Side-chain swaps in a minibinder against a streptococcal DUF1642 protein

A site made largely of loops, with basic side chains scattered among exposed hydrophobic ones, poses an awkward chemical problem: a binder has to cover the greasy groups without stranding charges away from water. The target here, a DUF1642 domain-containing protein from Streptococcus, presented such a surface to a helical minibinder of 79 residues.

Target sequence: MNKQELIGKIKSAETLYLSSCPFIGKKLILDLVKQLEEPKERVTLPRPVANWISCVRGQNKTLHFALENAPEEVNLWFCEDEKNRQNVFADAWVNGYHIEKEKQYIVAVKNIDKNCKYLKWNVLQKYWYIGNDNNTLDLRSHHTMEKLQKGGFGDVFTNPLFEVEEVD

Starting binder sequence: SDRPAEEFVESSVNLDSDEIYEIAEAYAERARQAGQLKQTMERFLRVARRFRREGRLSPNIAEIFQIIMDVFDNALMAQ

Backbone model:
């Protein structure tokens, strides 16, 4: 039962009156809430798989066509867990999907002021600096592996002067 | 005006992330050719701050801004 169906059942439930005050049964409400289906979270796909779905749906092709004509990269993904990944693909086809985000990292310098130890990138001015852990669109404290490597910070993962934490 | 940037974000709401990357890259290339990369980024930041003040910065919209700023950051670095 979805949210709209729940609302409709509550509205149609018998209203009881005690001293002119309207009531509805607590047990009835709790039983209805137990029947509420929570929205299923969209599956997450690797970018090559998401691109394939977008391409074939945009050409008005069937799910059967998409499974039969998948490019090599998508077929390799299927082969890693064929039964489950076909189900995941079909779910994405019907219900939509998120594209897998690139992992991001917070980098801190050890043994310095805890309020000013985080590696930061100033997007507009194009420089790295040390500052707080507040991540914003223009003053970033969350970095991808590629960004760190291009900035000359690829070695922070093995250098004992740094602590690196993965962002969840 | 900030309206073209706002329209770009609004038109991206129903697009997949890959589609958003593609159109953002085209937008950034035009801005690069016009010498307006930084100005355009500042415009998107202003729009993002306005969306936050107006309570319109949903997780989906925030992701769109993140993608746009990633693309423009890469374009600035390539200069």
């Amino acid at each position: 039962m979805n949210k709209q169906e729940l609302i409709g059942k509550i509205k149609s439930a018998e209203t009881l009156y005690l001293s002119s005050c309207p009531f509805i049964g607590k047990k009835l409400i709790l039983d209805l809430v137990k029947q509420l289906e929570e929205p299923k979270e969209r599956v997450t796909l690797p970018r090559p798989v998401a691109n394939w779905i977008s391409c074939v749906r945009g050409q008005n092709k069937t799910l059967h066509f998409a499974l039969e004509n998948a490019p090599e990269e998508v077929n390799l993904w299927f082969c890693e867990d064929e039964k489950n990944r076909q189900n995941v693909f079909a779910d994405a086809w019907v219900n939509g999907y998120h594209i897998e985000k690139e992992k991001q990292y917070i980098v801190a310098v050890k043994n310095i002021d805890k309020n000013c130890k985080y590696l930061k990138w100033n997007v507009l001015q194009k420089y790295w600096y040390i500052g707080n852990d507040n991540n914003t669109l223009d003053l970033r404290s969350h970095h991808t592996m590629e960004k760190l490597q291009k900035g000359g910070f690829g070695d922070v993962f093995t250098n004992p002067l740094f602590e690196v934490e993965e962002v969840d | 005006s900030d309206r073209p940037a706002e329209e770009f974000v609004e038109s991206s709401v129903n697009l997949d992330s890959d589609e958003i990357y593609e159109i953002a890259e085209a937008y950034a290339e035009r801005a690069r050719q016009a010498g307006q990369l930084k100005q355009t980024m500042e415009r998107f930041l202003r729009v993002a701050r306005r969306f936050r003040r107006e309570g319109r910065l949903s997780p989906n919209i925030a992701e769109i801004f993140q993608i746009i700023m990633d693309v423009f950051d890469n374009a600035l670095m390539a200069q």

All structures and binding effects described here were computed, and none was measured. Each trial was compared with the reference, meaning the best design up to that point.

Trial 1 made the swap Gln66Arg in binder helix 4, where the glutamine grazed target Leu137 and Arg140. The variant came out behind in the prediction and could not be placed reliably on the target. Repulsion between the new arginine and target Arg140 is a plausible cause.

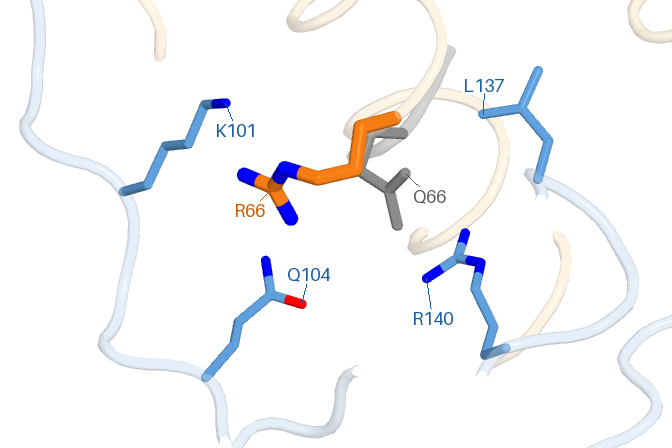
Gln66Arg, with the old side chain in gray, the new one in orange, and target residues including Leu137 and Arg140 in blue. Only one of the repeated predictions is pictured each time, with dashes for its possible hydrogen bonds; the description keeps to bonds found in a majority of the models.

Trial 2, Asp73Tyr, replaced a helix 4 aspartate that hydrogen-bonded to target Trp121, touched Val123 and formed a salt bridge with Lys147. Predicted binding was reduced, and no dependable pose emerged. Tyrosine cannot supply the charge, and its ring may have been too large for the space.

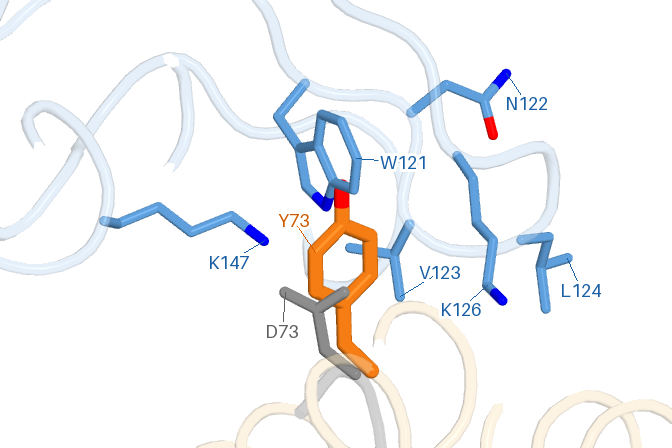
Asp73Tyr laid onto the earlier pose, near target Trp121, Val123 and Lys147.

In trial 3, Met69Trp enlarged a helix 4 side chain that rested against target Leu137. It underperformed in silico, leaving the binding geometry uncertain. A flexible methionine can mould itself around a leucine, which a rigid indole probably could not do here.

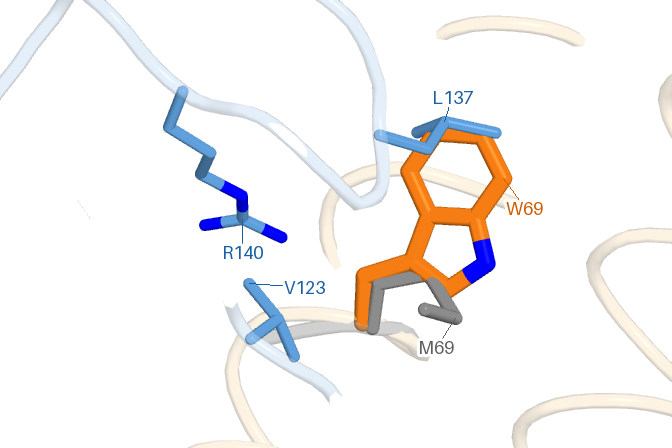
Met69Trp laid onto the earlier pose, with target Val123, Leu137 and Arg140.

Trial 4 moved to helix 2 with Ser17Leu, at a serine lying against target Ile99. Predicted binding was essentially unchanged, so the starting design remained the reference. The leucine only brushed Ile99, apparently burying too little surface to matter.

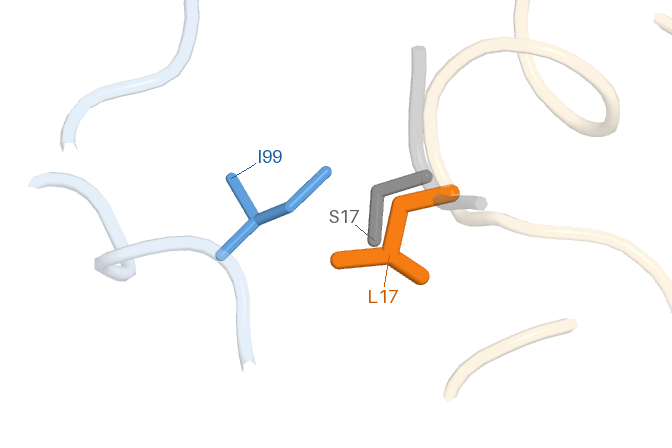
Ser17Leu beside target Ile99.

Trial 5, Glu25Lys, reversed the charge of a helix 2 residue that had no persistent contact with the target. The variant came out ahead in the prediction and became the reference. The lysine had no regular partner in this model either, so direct contacts do not explain the gain.

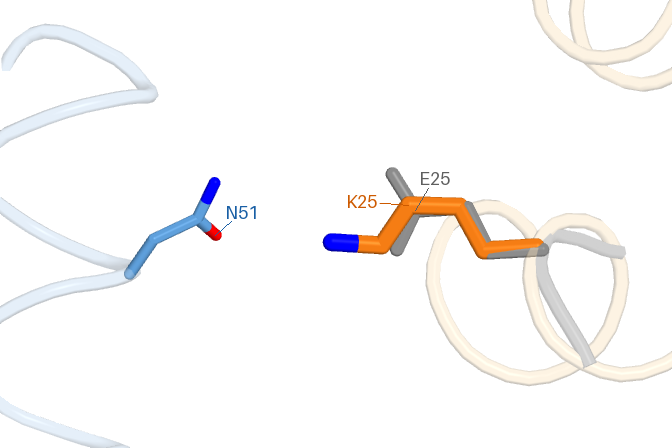
Glu25Lys near target Asn51, with the old binder laid onto the new pose.

Trial 6 introduced Asp70Tyr in helix 4, where the aspartate formed a salt bridge with target Arg140. It scored far below the reference, with no trustworthy model of the complex. The lost charge, the added bulk or both could have been responsible.

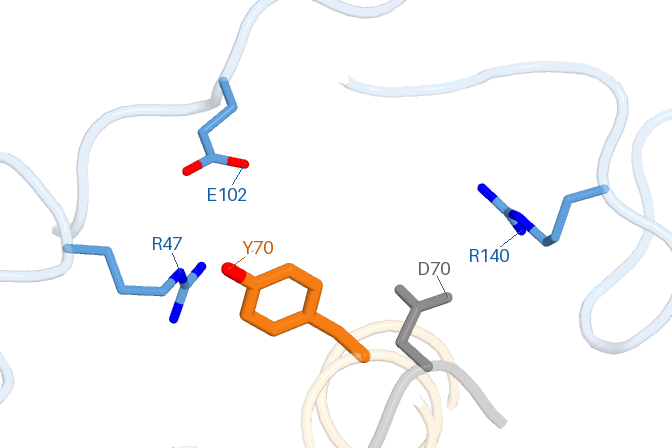
Asp70Tyr with target Arg47, Glu102 and Arg140.

Trial 7 combined Asp16Ser, in the loop before helix 2, with Tyr21Glu in the helix itself. In the reference, the aspartate made no lasting contact and the tyrosine skimmed target Arg47. Predicted binding improved, and both swaps were carried forward. Binder Glu21 formed a salt bridge with target Arg47, while target Arg42 gained a hydrogen bond with binder Ser16 and salt bridges with binder Asp18 and Glu19. Better pairing with these arginines likely helped, though neither swap can be credited alone.

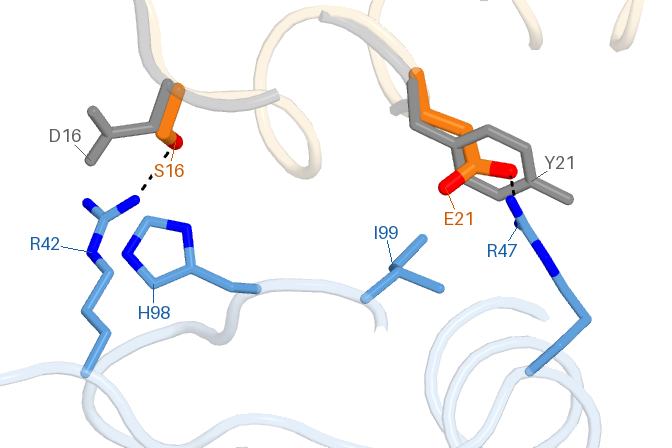
Asp16Ser and Tyr21Glu near target Arg42 and Arg47, with the old binder laid onto the new pose.

Trial 8, Asp70Gln, returned to the aspartate paired with target Arg140. The swap was predicted to destabilize the complex severely, and the binder's placement was unresolved. Since a modest neutral amide failed as the aromatic ring had, the negative charge was probably what this position needed.

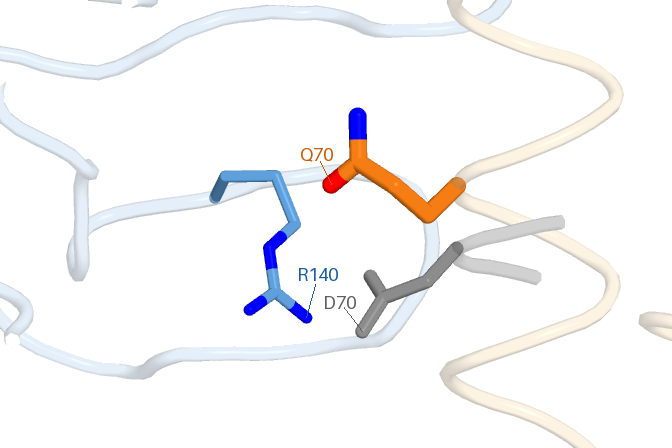
Asp70Gln beside target Arg140.

In trial 9, Asp18Gly removed a side chain near the start of helix 2 that bridged to target Arg42, leaned on Tyr97 and hydrogen-bonded to that tyrosine's backbone. The variant outperformed the reference by a wide margin in silico and replaced it. Binder Gly18 made a backbone-to-backbone hydrogen bond with target Tyr97. Binder Ser16 exchanged its hydrogen bond to target Arg42 for one to the Tyr97 backbone, and settled against Tyr97 and His98. Glycine usually costs helix stability, but here it seems to have let the main chains fit closely together.

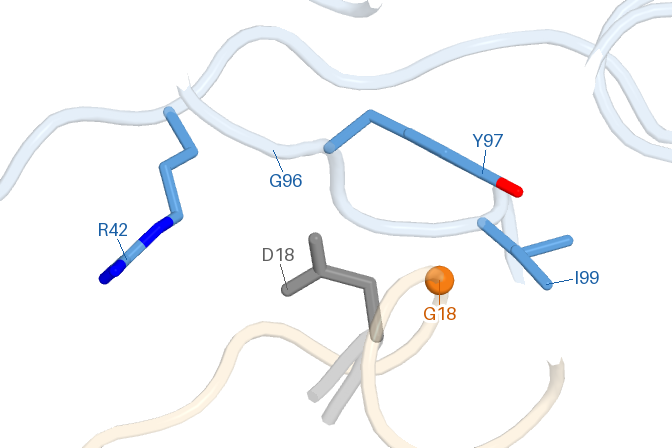
Asp18Gly with target Arg42, Gly96, Tyr97 and Ile99.

Trial 10 made the swap Phe65Gln in helix 4, where the ring lay against target Leu137. Predicted binding fell sharply, and no convincing pose was found. A polar amide was presumably a poor cover for the leucine.

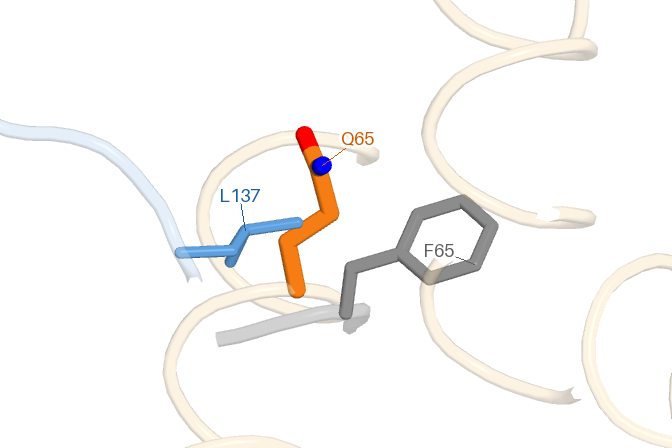
Phe65Gln laid onto the earlier pose, beside target Leu137.

Trial 11 paired Ser16Asp with Leu45Phe in helix 3. The serine touched target Arg42, Tyr97 and His98 and bonded to the Tyr97 backbone, while the leucine sat among target Leu124, Leu137 and Asp138. The pair came out far behind in the prediction. Binder Phe45 kept the same neighbours, but Asp16 lacked the serine's hydrogen bond. The backbone bonds of binder Ser17 and Gly18 also disappeared, as did the bridge from binder Glu19 to target Arg42. That pattern points toward the aspartate, although the swaps were not tested separately.

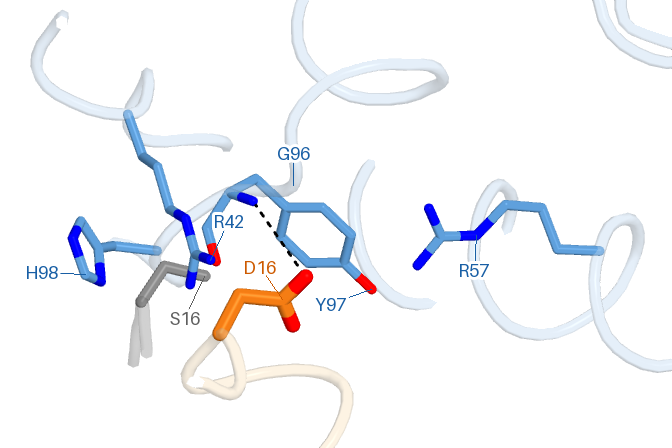
Ser16Asp with target Arg42, Gly96, Tyr97 and His98.

Trial 12, Asn74Asp, added a charge at a helix 4 position with no consistent target partner. It scored about level with the reference and was not kept. The aspartate likewise stayed out of contact, which probably explains the indifference.

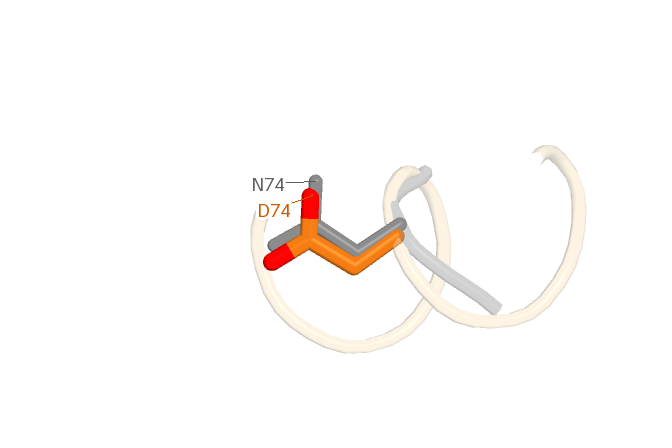
Asn74Asp, with no target residue close enough to be drawn.

In trial 13, Gly18Glu put a side chain on the residue whose backbone bonded to target Tyr97. Predicted binding was greatly reduced. The glutamate reached target Arg57 for a salt bridge and touched Tyr97, but the main-chain bond was gone, and binder Ser16 left target Tyr97 and His98 to hydrogen-bond with Arg42 again. Both acids tried here thus made salt bridges yet trailed glycine badly, suggesting that backbone fit was worth more than an ion pair.

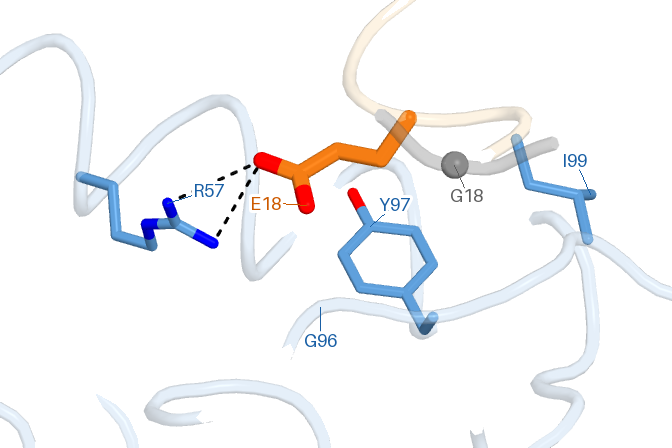
Gly18Glu with target Arg57, Gly96, Tyr97 and Ile99.

Trial 14 tested Leu76Met near the end of helix 4, where the leucine lay along target Lys126. The prediction was effectively a tie, and leucine stayed. Methionine preserved the contact and added a backbone hydrogen bond to that lysine, so either hydrophobic chain appeared adequate.

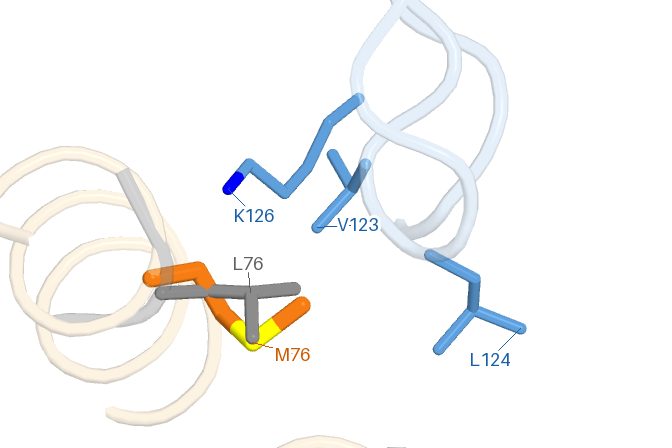
Leu76Met with target Val123, Leu124 and Lys126.

Trial 15 combined Leu45Arg and Phe65Trp. Both original residues contacted target Leu137, and the leucine also met Leu124 and Asp138. The variant underperformed heavily in silico and had no well-defined position on the target. A charge within the hydrophobic patch or an oversized ring could each have disrupted it, and this trial cannot distinguish them.

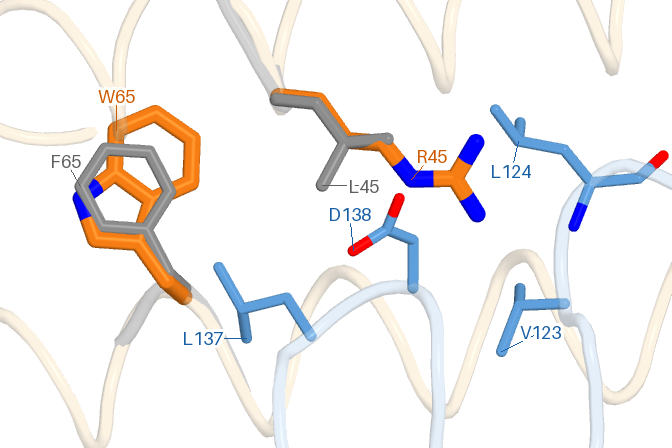
Leu45Arg and Phe65Trp laid onto the earlier pose, with target Leu124, Leu137 and Asp138.

Trial 16, Glu22Tyr, replaced a helix 2 glutamate that touched target Ser54, formed a salt bridge with Arg57 and hydrogen-bonded to Tyr97. It scored below the reference. The new tyrosine made only glancing contact with target Ser54 and Gly58. Binder Ser17 gained a hydrogen bond to target His98, but binder Lys25 lost one it had by then formed with target Ser54, and binder Glu19 left target Gly96. The ring probably could not replace the carboxylate's polar interactions.

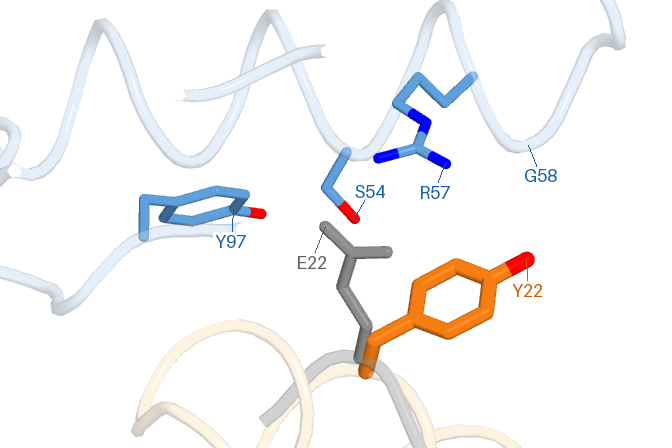
Glu22Tyr with target Ser54, Arg57, Gly58 and Tyr97.

The best design overall was the trial 9 variant, carrying Asp16Ser, Asp18Gly, Tyr21Glu and Glu25Lys. It came out far ahead of the start in the prediction, with a confidently modelled interface.

Final binder sequence: SDRPAEEFVESSVNLSSGEIEEIAKAYAERARQAGQLKQTMERFLRVARRFRREGRLSPNIAEIFQIIMDVFDNALMAQ

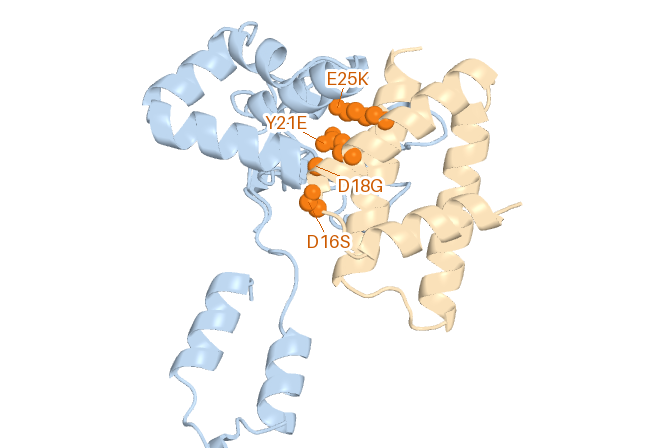
The final complex, with the target in pale blue, the binder in pale orange and the side chains that differ from the start as orange spheres.

Against this target, the predictions favored a close backbone fit along target Tyr97 to Ile99, with glycine at binder position 18 and, on the evidence of paired swaps, serine at 16. Around it they favored acids facing the target's basic residues: binder Asp70 with Arg140 most clearly, then Asp73 with Lys147 and Glu22 with Arg57. Binder Glu19 and Glu21 also paired with target arginines, though neither was tested alone, and lysine was preferred to glutamate at 25 for unclear reasons.

Over target Leu124 and Leu137, the predictions favored keeping the hydrophobic set of binder Leu45, Phe65 and Met69, with Leu45 tested only in combination. Binder positions 17, 74 and 76 tolerated the swaps tried. The changes to avoid in the binder were an acidic side chain at 18, neutral replacements at 22, 70 or 73, arginine at 66, and polar or bulkier residues against target Leu137.